# Designing a minibinder against a barstar domain protein

The target is a barstar (barnase inhibitor) domain-containing protein from Blautia, and the sequence used may be one domain of it. Its binding site is mostly helical, with a hydrophobic centre and a largely acidic rim.

Target sequence: MQEVYVNGEEFDKAEDVWEYLKEELGLEAGDVGGLYDALTELSDDTKITIDMSQVADDDLLDAMEHMVEVMEEAAGESDYLEVVCIE

Starting binder, 65 residues: QKNEKKYSVDILQKFIKAYQAFLNLALNKGDDEDSDERIRTYRSQISDLQERLDEAIEEEKKLQQ

This is the structural model for those sequences.
Amino acid sequence: MQEVYVNGEEFDKAEDVWEYLKEELGLEAGDVGGLYDALTELSDDTKITIDMSQVADDDLLDAMEHMVEVMEEAAGESDYLEVVCIE
Amino acid sequence: QKNEKKYSVDILQKFIKAYQAFLNLALNKGDDEDSDERIRTYRSQISDLQERLDEAIEEEKKLQQ
């Protein structure tokens, strides 16, 4: 089982969160659609925890929330992916 | 647009909202030299996705006929 924890407090830019996810999961994705596709195609049980509880920047929080919505849609299309959001 | 995978209207709308949030963050923090490139990239991605959304909407209308 792959487990990835994303602490939003550690990031200043949405693209840094994106790059972290790609690196931790070993994904190749050039855009949001590519990330969605890669997540739906995972073949190992995967749990991604997105911790937004310590994010002070409202603009970053909004960006992470919308990223989470895309990831949750991917989880709905996959038997292998669980996405947990901590607010 | 190199990704030929077809997405639903619903997911395309979510892709666009994500990039709009990324764009807003870049505009509000855009006081460094990399900000112009990020802004340009996000605007390009939104424009592409809007075209794909228009195509998806048209396809759904055909399926409802």
């Amino acid at each position: 089982m792959q487990e990835v924890y994303v602490n939003g407090e550690e990031f200043d830019k949405a693209e840094d969160v994106w790059e972290y996810l790609k690196e931790e999961l070993g994904l190749e994705a050039g855009d949001v659609g590519g990330l969605y596709d890669a997540l739906t195609e995972l073949s190992d049980d995967t749990k991604i925890t997105i911790d937004m509880s310590q994010v002070a920047d409202d603009d970053l929080l909004d960006a992470m929330e919308h990223m989470v919505e895309v990831m949750e849609e991917a989880a709905g299309e996959s038997d292998y992916l669980e996405v947990v959001c901590i607010e | 647009q190199k990704n030929e995978k077809k997405y639903s209207v619903d997911i395309l709308q979510k892709f666009i909202k994500a990039y709009q949030a990324f764009l807003n963050l870049a505009l509000n923090k855009g006081d460094d030299e990399d900000s112009d490139e990020r802004i340009r990239t996000y605007r390009s991605q939104i424009s592409d996705l809007q075209e794909r959304l228009d195509e998806a909407i048209e396809e759904e209308k055909k399926l409802q006929q």

On the target, Trp18, Val32, Met67 and Val70 form the centre, while Asp37, Asp59, Asp62 and Glu73 lie around it. The binder lays its first helix across this surface, flanked by its N-terminal loop and second helix.

Every structure and binding outcome described here is computed, not measured. Each variant is built on the current lead, the best design so far, and compared with it. Replacements and bare position numbers always refer to the binder.

## The first helix and its flanks

The first variant combines F22Y, L25E and N28M, and predicted affinity is about unchanged. Late in the first helix, binder Tyr22 keeps the phenylalanine's contacts with target Ala14, Trp18 and Ala63 but loses Met67. Glutamate at position 25 gives up target Leu60 and approaches acidic Asp57, perhaps compensated by a hydrogen bond to the Ala14 backbone. The starting design remains the lead.

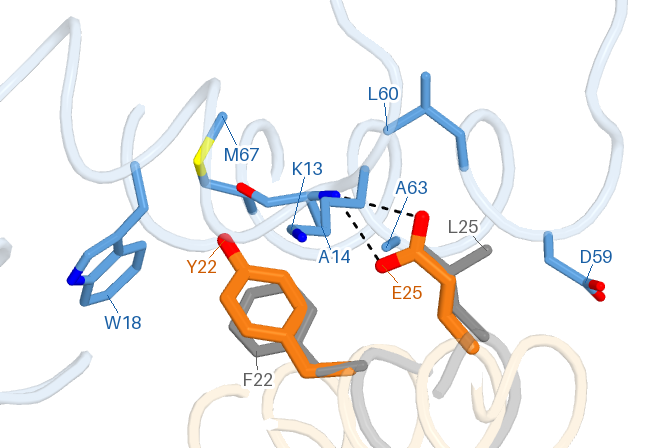
L25E and F22Y near target Ala14, Trp18 and Leu60, with old side chains gray, new ones orange and target residues blue. The close-ups each come from a single predicted structure, whose polar contacts are dashed; the text goes by what most predictions agree on, which may be fewer bonds.

A21E, F22W and N28Y produce a large predicted loss. Binder Glu21 puts a negative charge beside target Asp62, the tryptophan trades target Ala63 and Met67 for Val32, and position 28 loses its hydrogen bond to target Asp59. Repulsion and disturbed packing may both contribute.

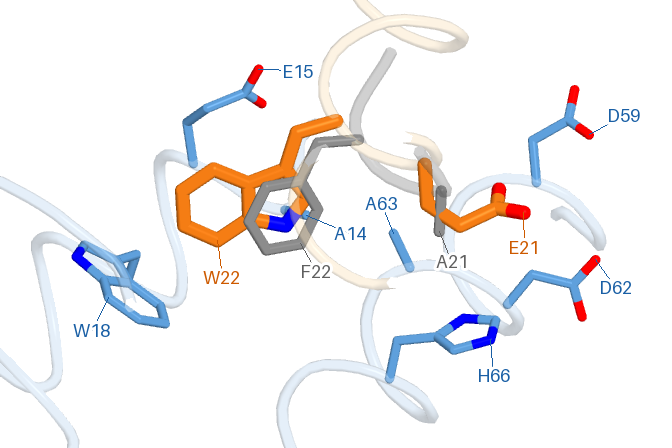
F22W and A21E with target Trp18, Asp62, Ala63 and His66.

With I11M, Y19A and R38K, predicted binding holds level and the lead stays. Methionine covers target Tyr36 and Glu73 as isoleucine does. Position 19 loses its ring packing and its hydrogen bond to the target Val32 backbone, while position 38 exchanges a salt bridge to target Glu15 for a backbone bond to Ala14. New contacts from binder Gln45 may compensate.

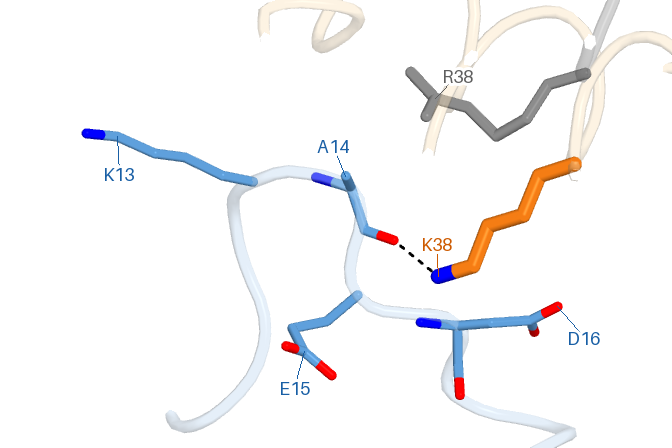
R38K beside target Lys13, Ala14 and Glu15.

Under Y7H, A18K and A21H, the modelled interface deteriorates sharply. The binder cannot be placed reliably, so there are no new contacts to interpret. In the lead, binder Tyr7 hydrogen-bonds to target Gly33 and Asp37, and the two alanines face the target helix bearing Ala63 and His66, where bulky polar groups may fit poorly.

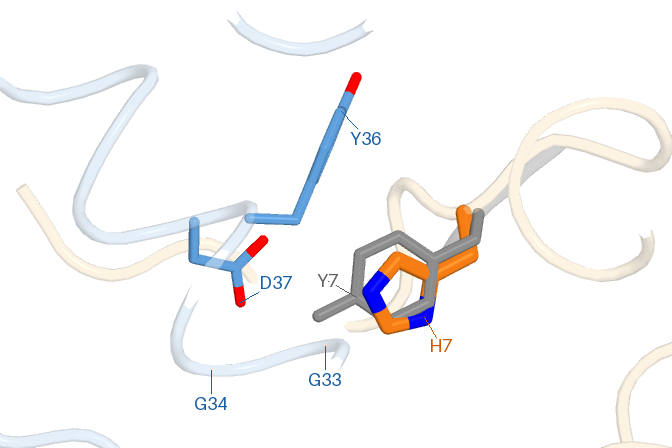
Y7H, laid onto the earlier design's pose, near target Gly33, Tyr36 and Asp37.

The pair D10R and F22M gives a predicted gain, and both are carried forward. Arginine turns a like-charge encounter with target Glu73 into a salt bridge, and binder Lys14 gains another with target Glu69. Methionine keeps only target Ala14 among the ring's partners. Better charge matching is plausible, though neither replacement is tested alone.

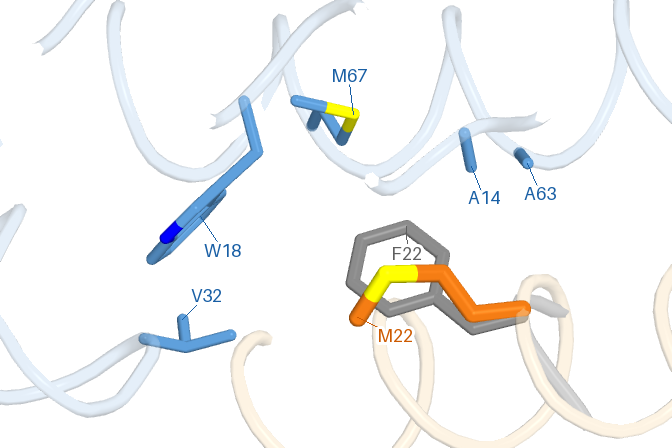
F22M among target Ala14, Trp18, Ala63 and Met67.

Predicted affinity decreases steeply with I11Y, D32S and R38K. Binder Tyr11 retains the isoleucine's partners and adds a hydrogen bond to target Glu77, and the lysine preserves the bridge to target Glu15. Serine, in the loop between the binder's helices, loses a salt bridge to target Lys13. These modest contact changes do not explain so large a drop.

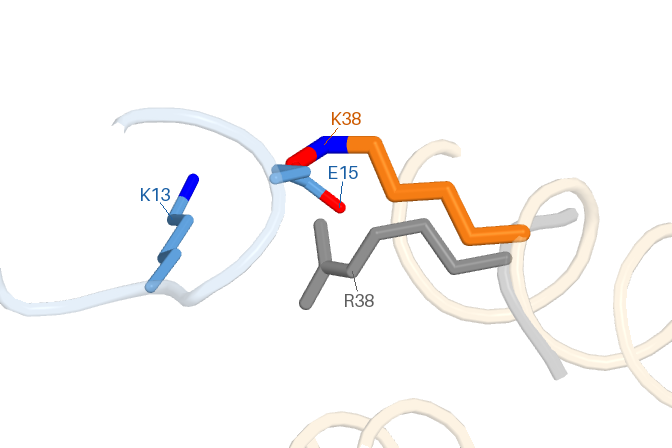
R38K with target Lys13 and Glu15.

Next come I11E and Y19F, and predicted binding is weaker. Binder Glu11 hydrogen-bonds to target Tyr36 but brings a carboxylate near Glu73, and binder Lys14 loses its salt bridges. Phenylalanine lacks the hydroxyl that binds the target Val32 backbone. Since an earlier variant tolerates alanine there, the new charge is the likelier cause.

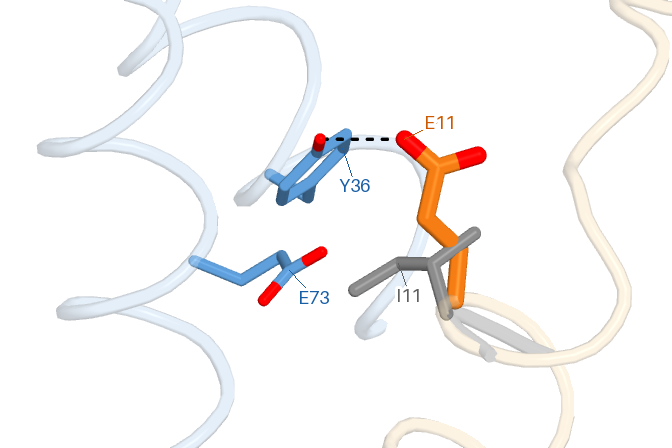
I11E beside target Tyr36 and Glu73.

## The hydrophobic centre and its borders

A18L, L25F and R38L improve the modelled interface, and this variant becomes the current lead. Where alanine meets only target His66, binder Leu18 also reaches target Trp18, Val32, Met67 and Val70. Binder Phe25 adds packing against target Ala14. Leucine at position 38 gives up the bridge to target Glu15 but removes a positive charge near Lys13. Greater hydrophobic burial probably helps, although the credit cannot be divided.

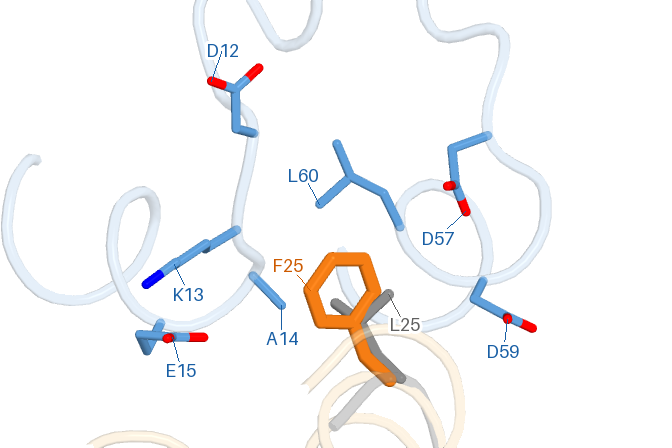
L25F among target Lys13, Ala14, Asp59 and Leu60.

With K5R, A26E and S35T, predicted affinity increases, and all three join the lead. In the N-terminal loop, binder Arg5 keeps the lysine's salt bridge to target Asp37, and its branched guanidinium group allows an added hydrogen bond to Thr40. Position 26, previously without a stable partner, now pairs with target Lys13, a positive spot on the acidic rim. The threonine only grazes that lysine.

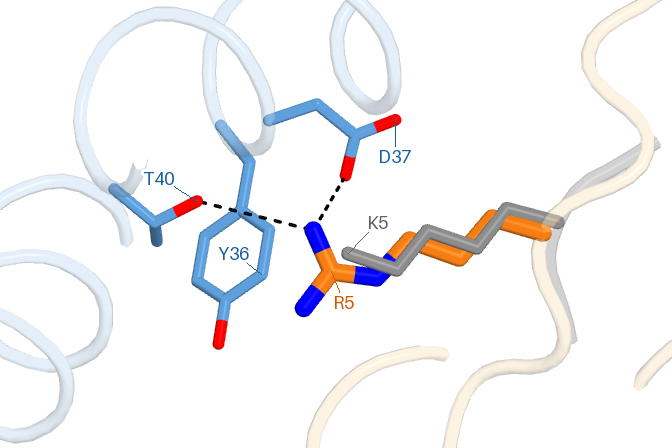
K5R near target Tyr36, Asp37 and Thr40.

The variant carrying K14H, L18F and A21W shows a large predicted loss. Histidine gives up the salt bridge to target Glu73, and phenylalanine gains target Ala14 but loses His66 and Val70. Farther along, binder Asn28 separates from target Asp59. Two large rings a turn apart, at positions 18 and 21, may keep the helix from seating fully.

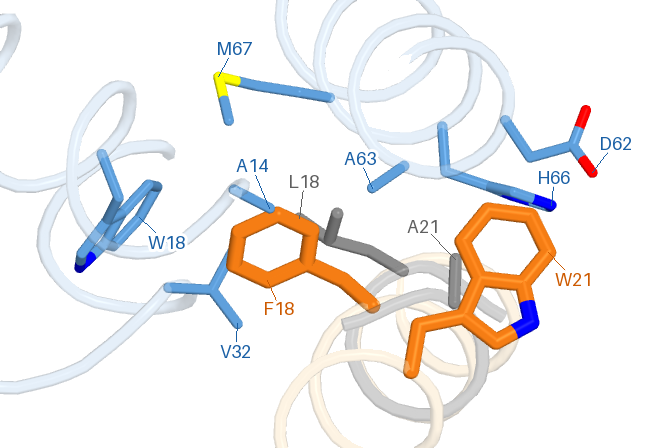
L18F and A21W against target Trp18, Val32, Asp62 and His66.

For I11S, K14R and L18R, predicted binding is far weaker, and no dependable bound arrangement emerges. Judging from the lead, serine would shrink the packing against target Tyr36, while arginine at position 18 would push a charge into the hydrophobic centre. Burying an unpaired charge is generally costly, which also fits the earlier variant with lysine there.

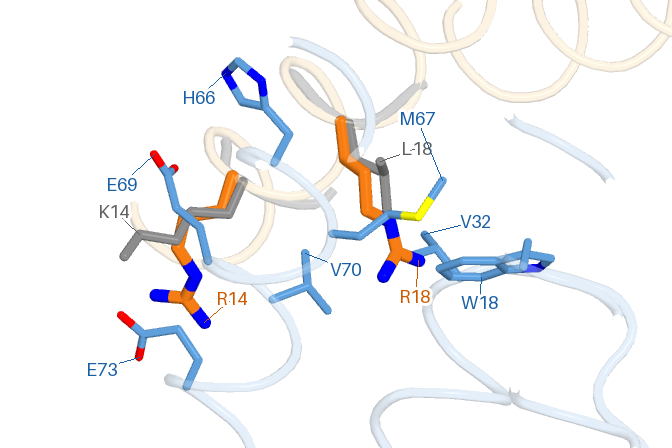
L18R and K14R, laid onto the earlier design's pose, near target Trp18, Met67, Val70 and Glu73.

Y19T, E26D and Y42N decrease predicted affinity. Threonine loses the backbone hydrogen bond to target Val32, whereas binder Asn42 preserves the bond to target Glu15. The shorter acid at position 26 no longer pairs with target Lys13 and instead lies near Glu15, suggesting that reach matters as well as charge.

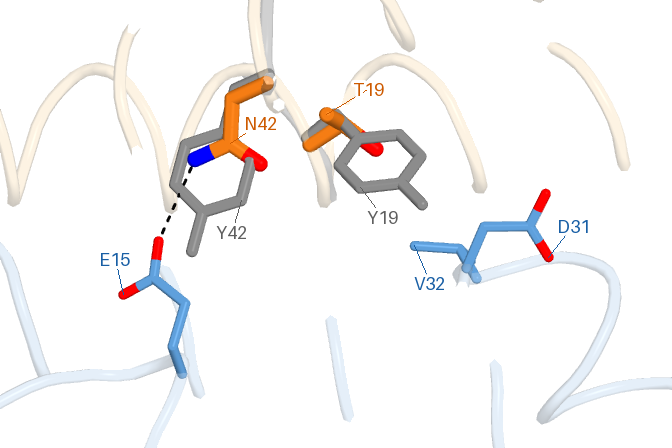
Y19T and Y42N with target Glu15, Asp31 and Val32.

## The acidic rim and the binder's aromatic contacts

R10E, K14L and N28R leave predicted affinity essentially where it is, and are not kept. Positions 10 and 14 both lose their salt bridges to target Glu73, while position 28 exchanges a hydrogen bond with target Asp59 for a salt bridge. Either these effects offset each other or the lost bridges contribute little, which cautions against crediting D10R alone for the earlier predicted gain.

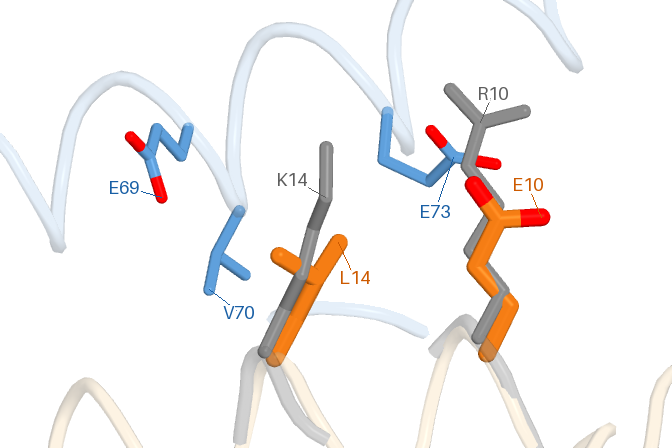
K14L and R10E beside target Glu69, Val70 and Glu73.

Combining Y7W, F15M and Y19L brings neither a predicted gain nor a loss, so the lead stands. Tryptophan still packs against target Tyr36 and hydrogen-bonds to Asp37, and methionine retains target Gly33 and Val70. Both tyrosines' hydrogen bonds to the target backbone disappear, so these seem dispensable in this setting.

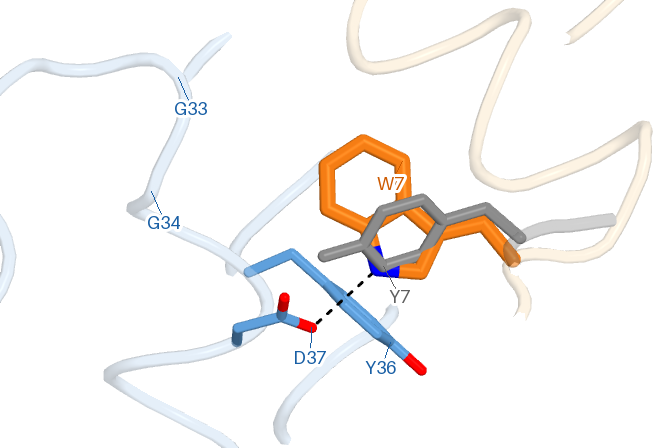
Y7W near target Gly33, Tyr36 and Asp37.

After F15L and A21T, predicted binding is much the same, and neither is adopted. Leucine keeps only target Val70 among the phenylalanine's partners. Threonine adds target His66 to the alanine's contacts with Asp62 and Ala63, so position 21 appears to have room for a small uncharged extension.

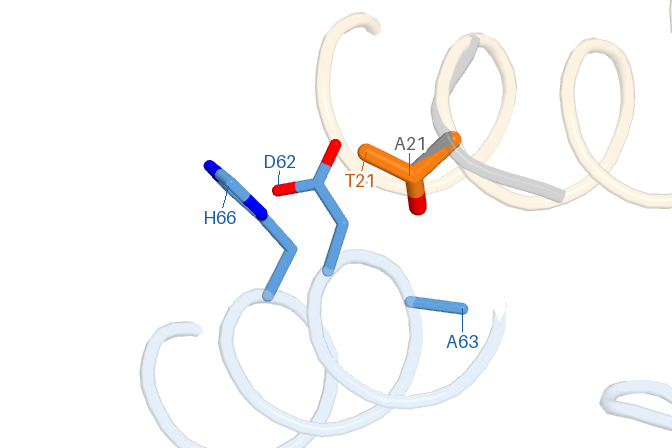
A21T against target Asp62, Ala63 and His66.

R10Y, K14A and L49F make no appreciable difference to predicted affinity, and the lead is retained. Binder Tyr10 supplies a hydrogen bond and packing at target Glu73 as the salt bridges vanish. From the second helix, binder Phe49 rests against target Val32, which leucine only brushes. Neutral contacts can apparently stand in for charged ones here.

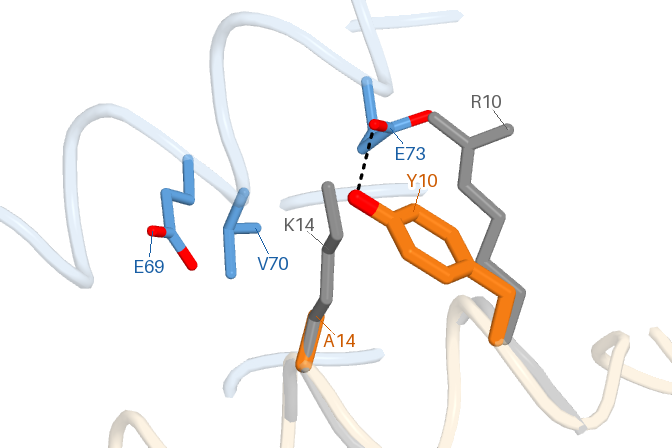
R10Y and K14A with target Glu69, Val70 and Glu73.

With N3Y, R10W and F15A, the modelled interface deteriorates severely. Alanine keeps target Val32 but loses Gly33, Tyr36 and Val70. The hydrogen bond from position 3 to target Asp37 also goes, as do the bridges to target Glu73. Other variants tolerate those polar losses, so a gap at position 15 is the likeliest explanation.

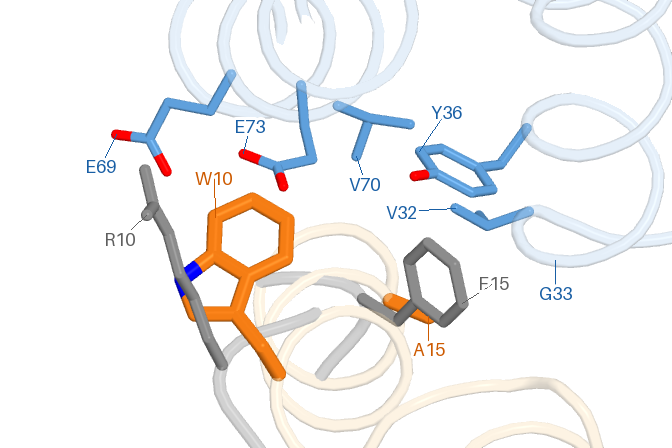
F15A and R10W near target Val32, Tyr36, Val70 and Glu73.

R10H together with F25I yields a predicted loss. Histidine replaces the salt bridge to target Glu73 with a hydrogen bond, much as the tolerated tyrosine does. Isoleucine holds target Asp59 and Leu60 but no longer spans to Lys13 and Ala14. That span may matter, since even glutamate at position 25 maintains it.

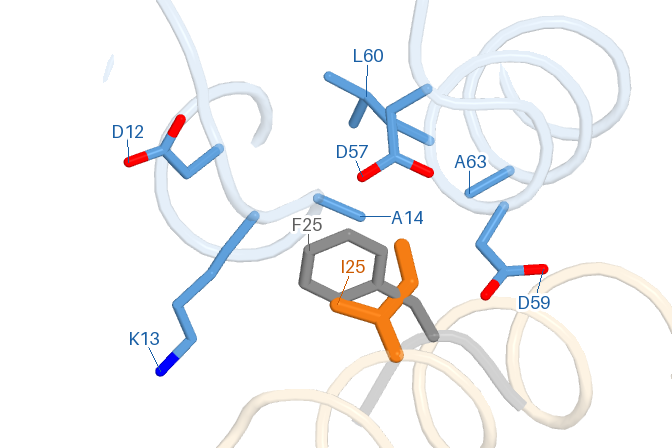
F25I among target Lys13, Ala14, Asp59 and Leu60.

## The whole interface

The best design is the lead formed by K5R, A26E and S35T, which also carries D10R, F22M, A18L, L25F and R38L. Its predicted binding is far stronger than that of the starting design, and its interface is modelled with confidence.

Final sequence: QKNERKYSVRILQKFIKLYQAMLNFELNKGDDEDTDELIRTYRSQISDLQERLDEAIEEEKKLQQ

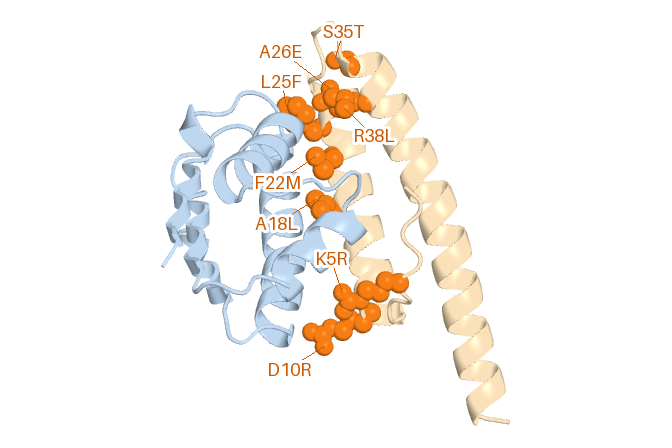
The final complex, with the target pale blue, the binder pale orange and side chains that differ from the start as orange spheres.

Because the replacements come in groups, preferences at single positions are inferences. The predictions favor a continuous hydrophobic face on the binder's first helix: isoleucine or methionine at 11, phenylalanine, methionine or leucine at 15, leucine at 18 to fill the centre, methionine at 22 and phenylalanine at 25. They also favor keeping position 21 small and uncharged.

Around this face, they favor an aromatic hydrogen-bond donor at 7 and arginine at 5 for target Asp37, glutamate at 26 for target Lys13, and polar or basic groups at 28 and 29 for target Asp59 and Asp57. Positions 10, 14 and 19 appear more permissive. The choices to avoid, given their association with predicted losses, are a charge at 18, bulk at 21, an acid facing the target's acids at 11 or 21, and side chains too short to reach their partners at 15, 25 or 26.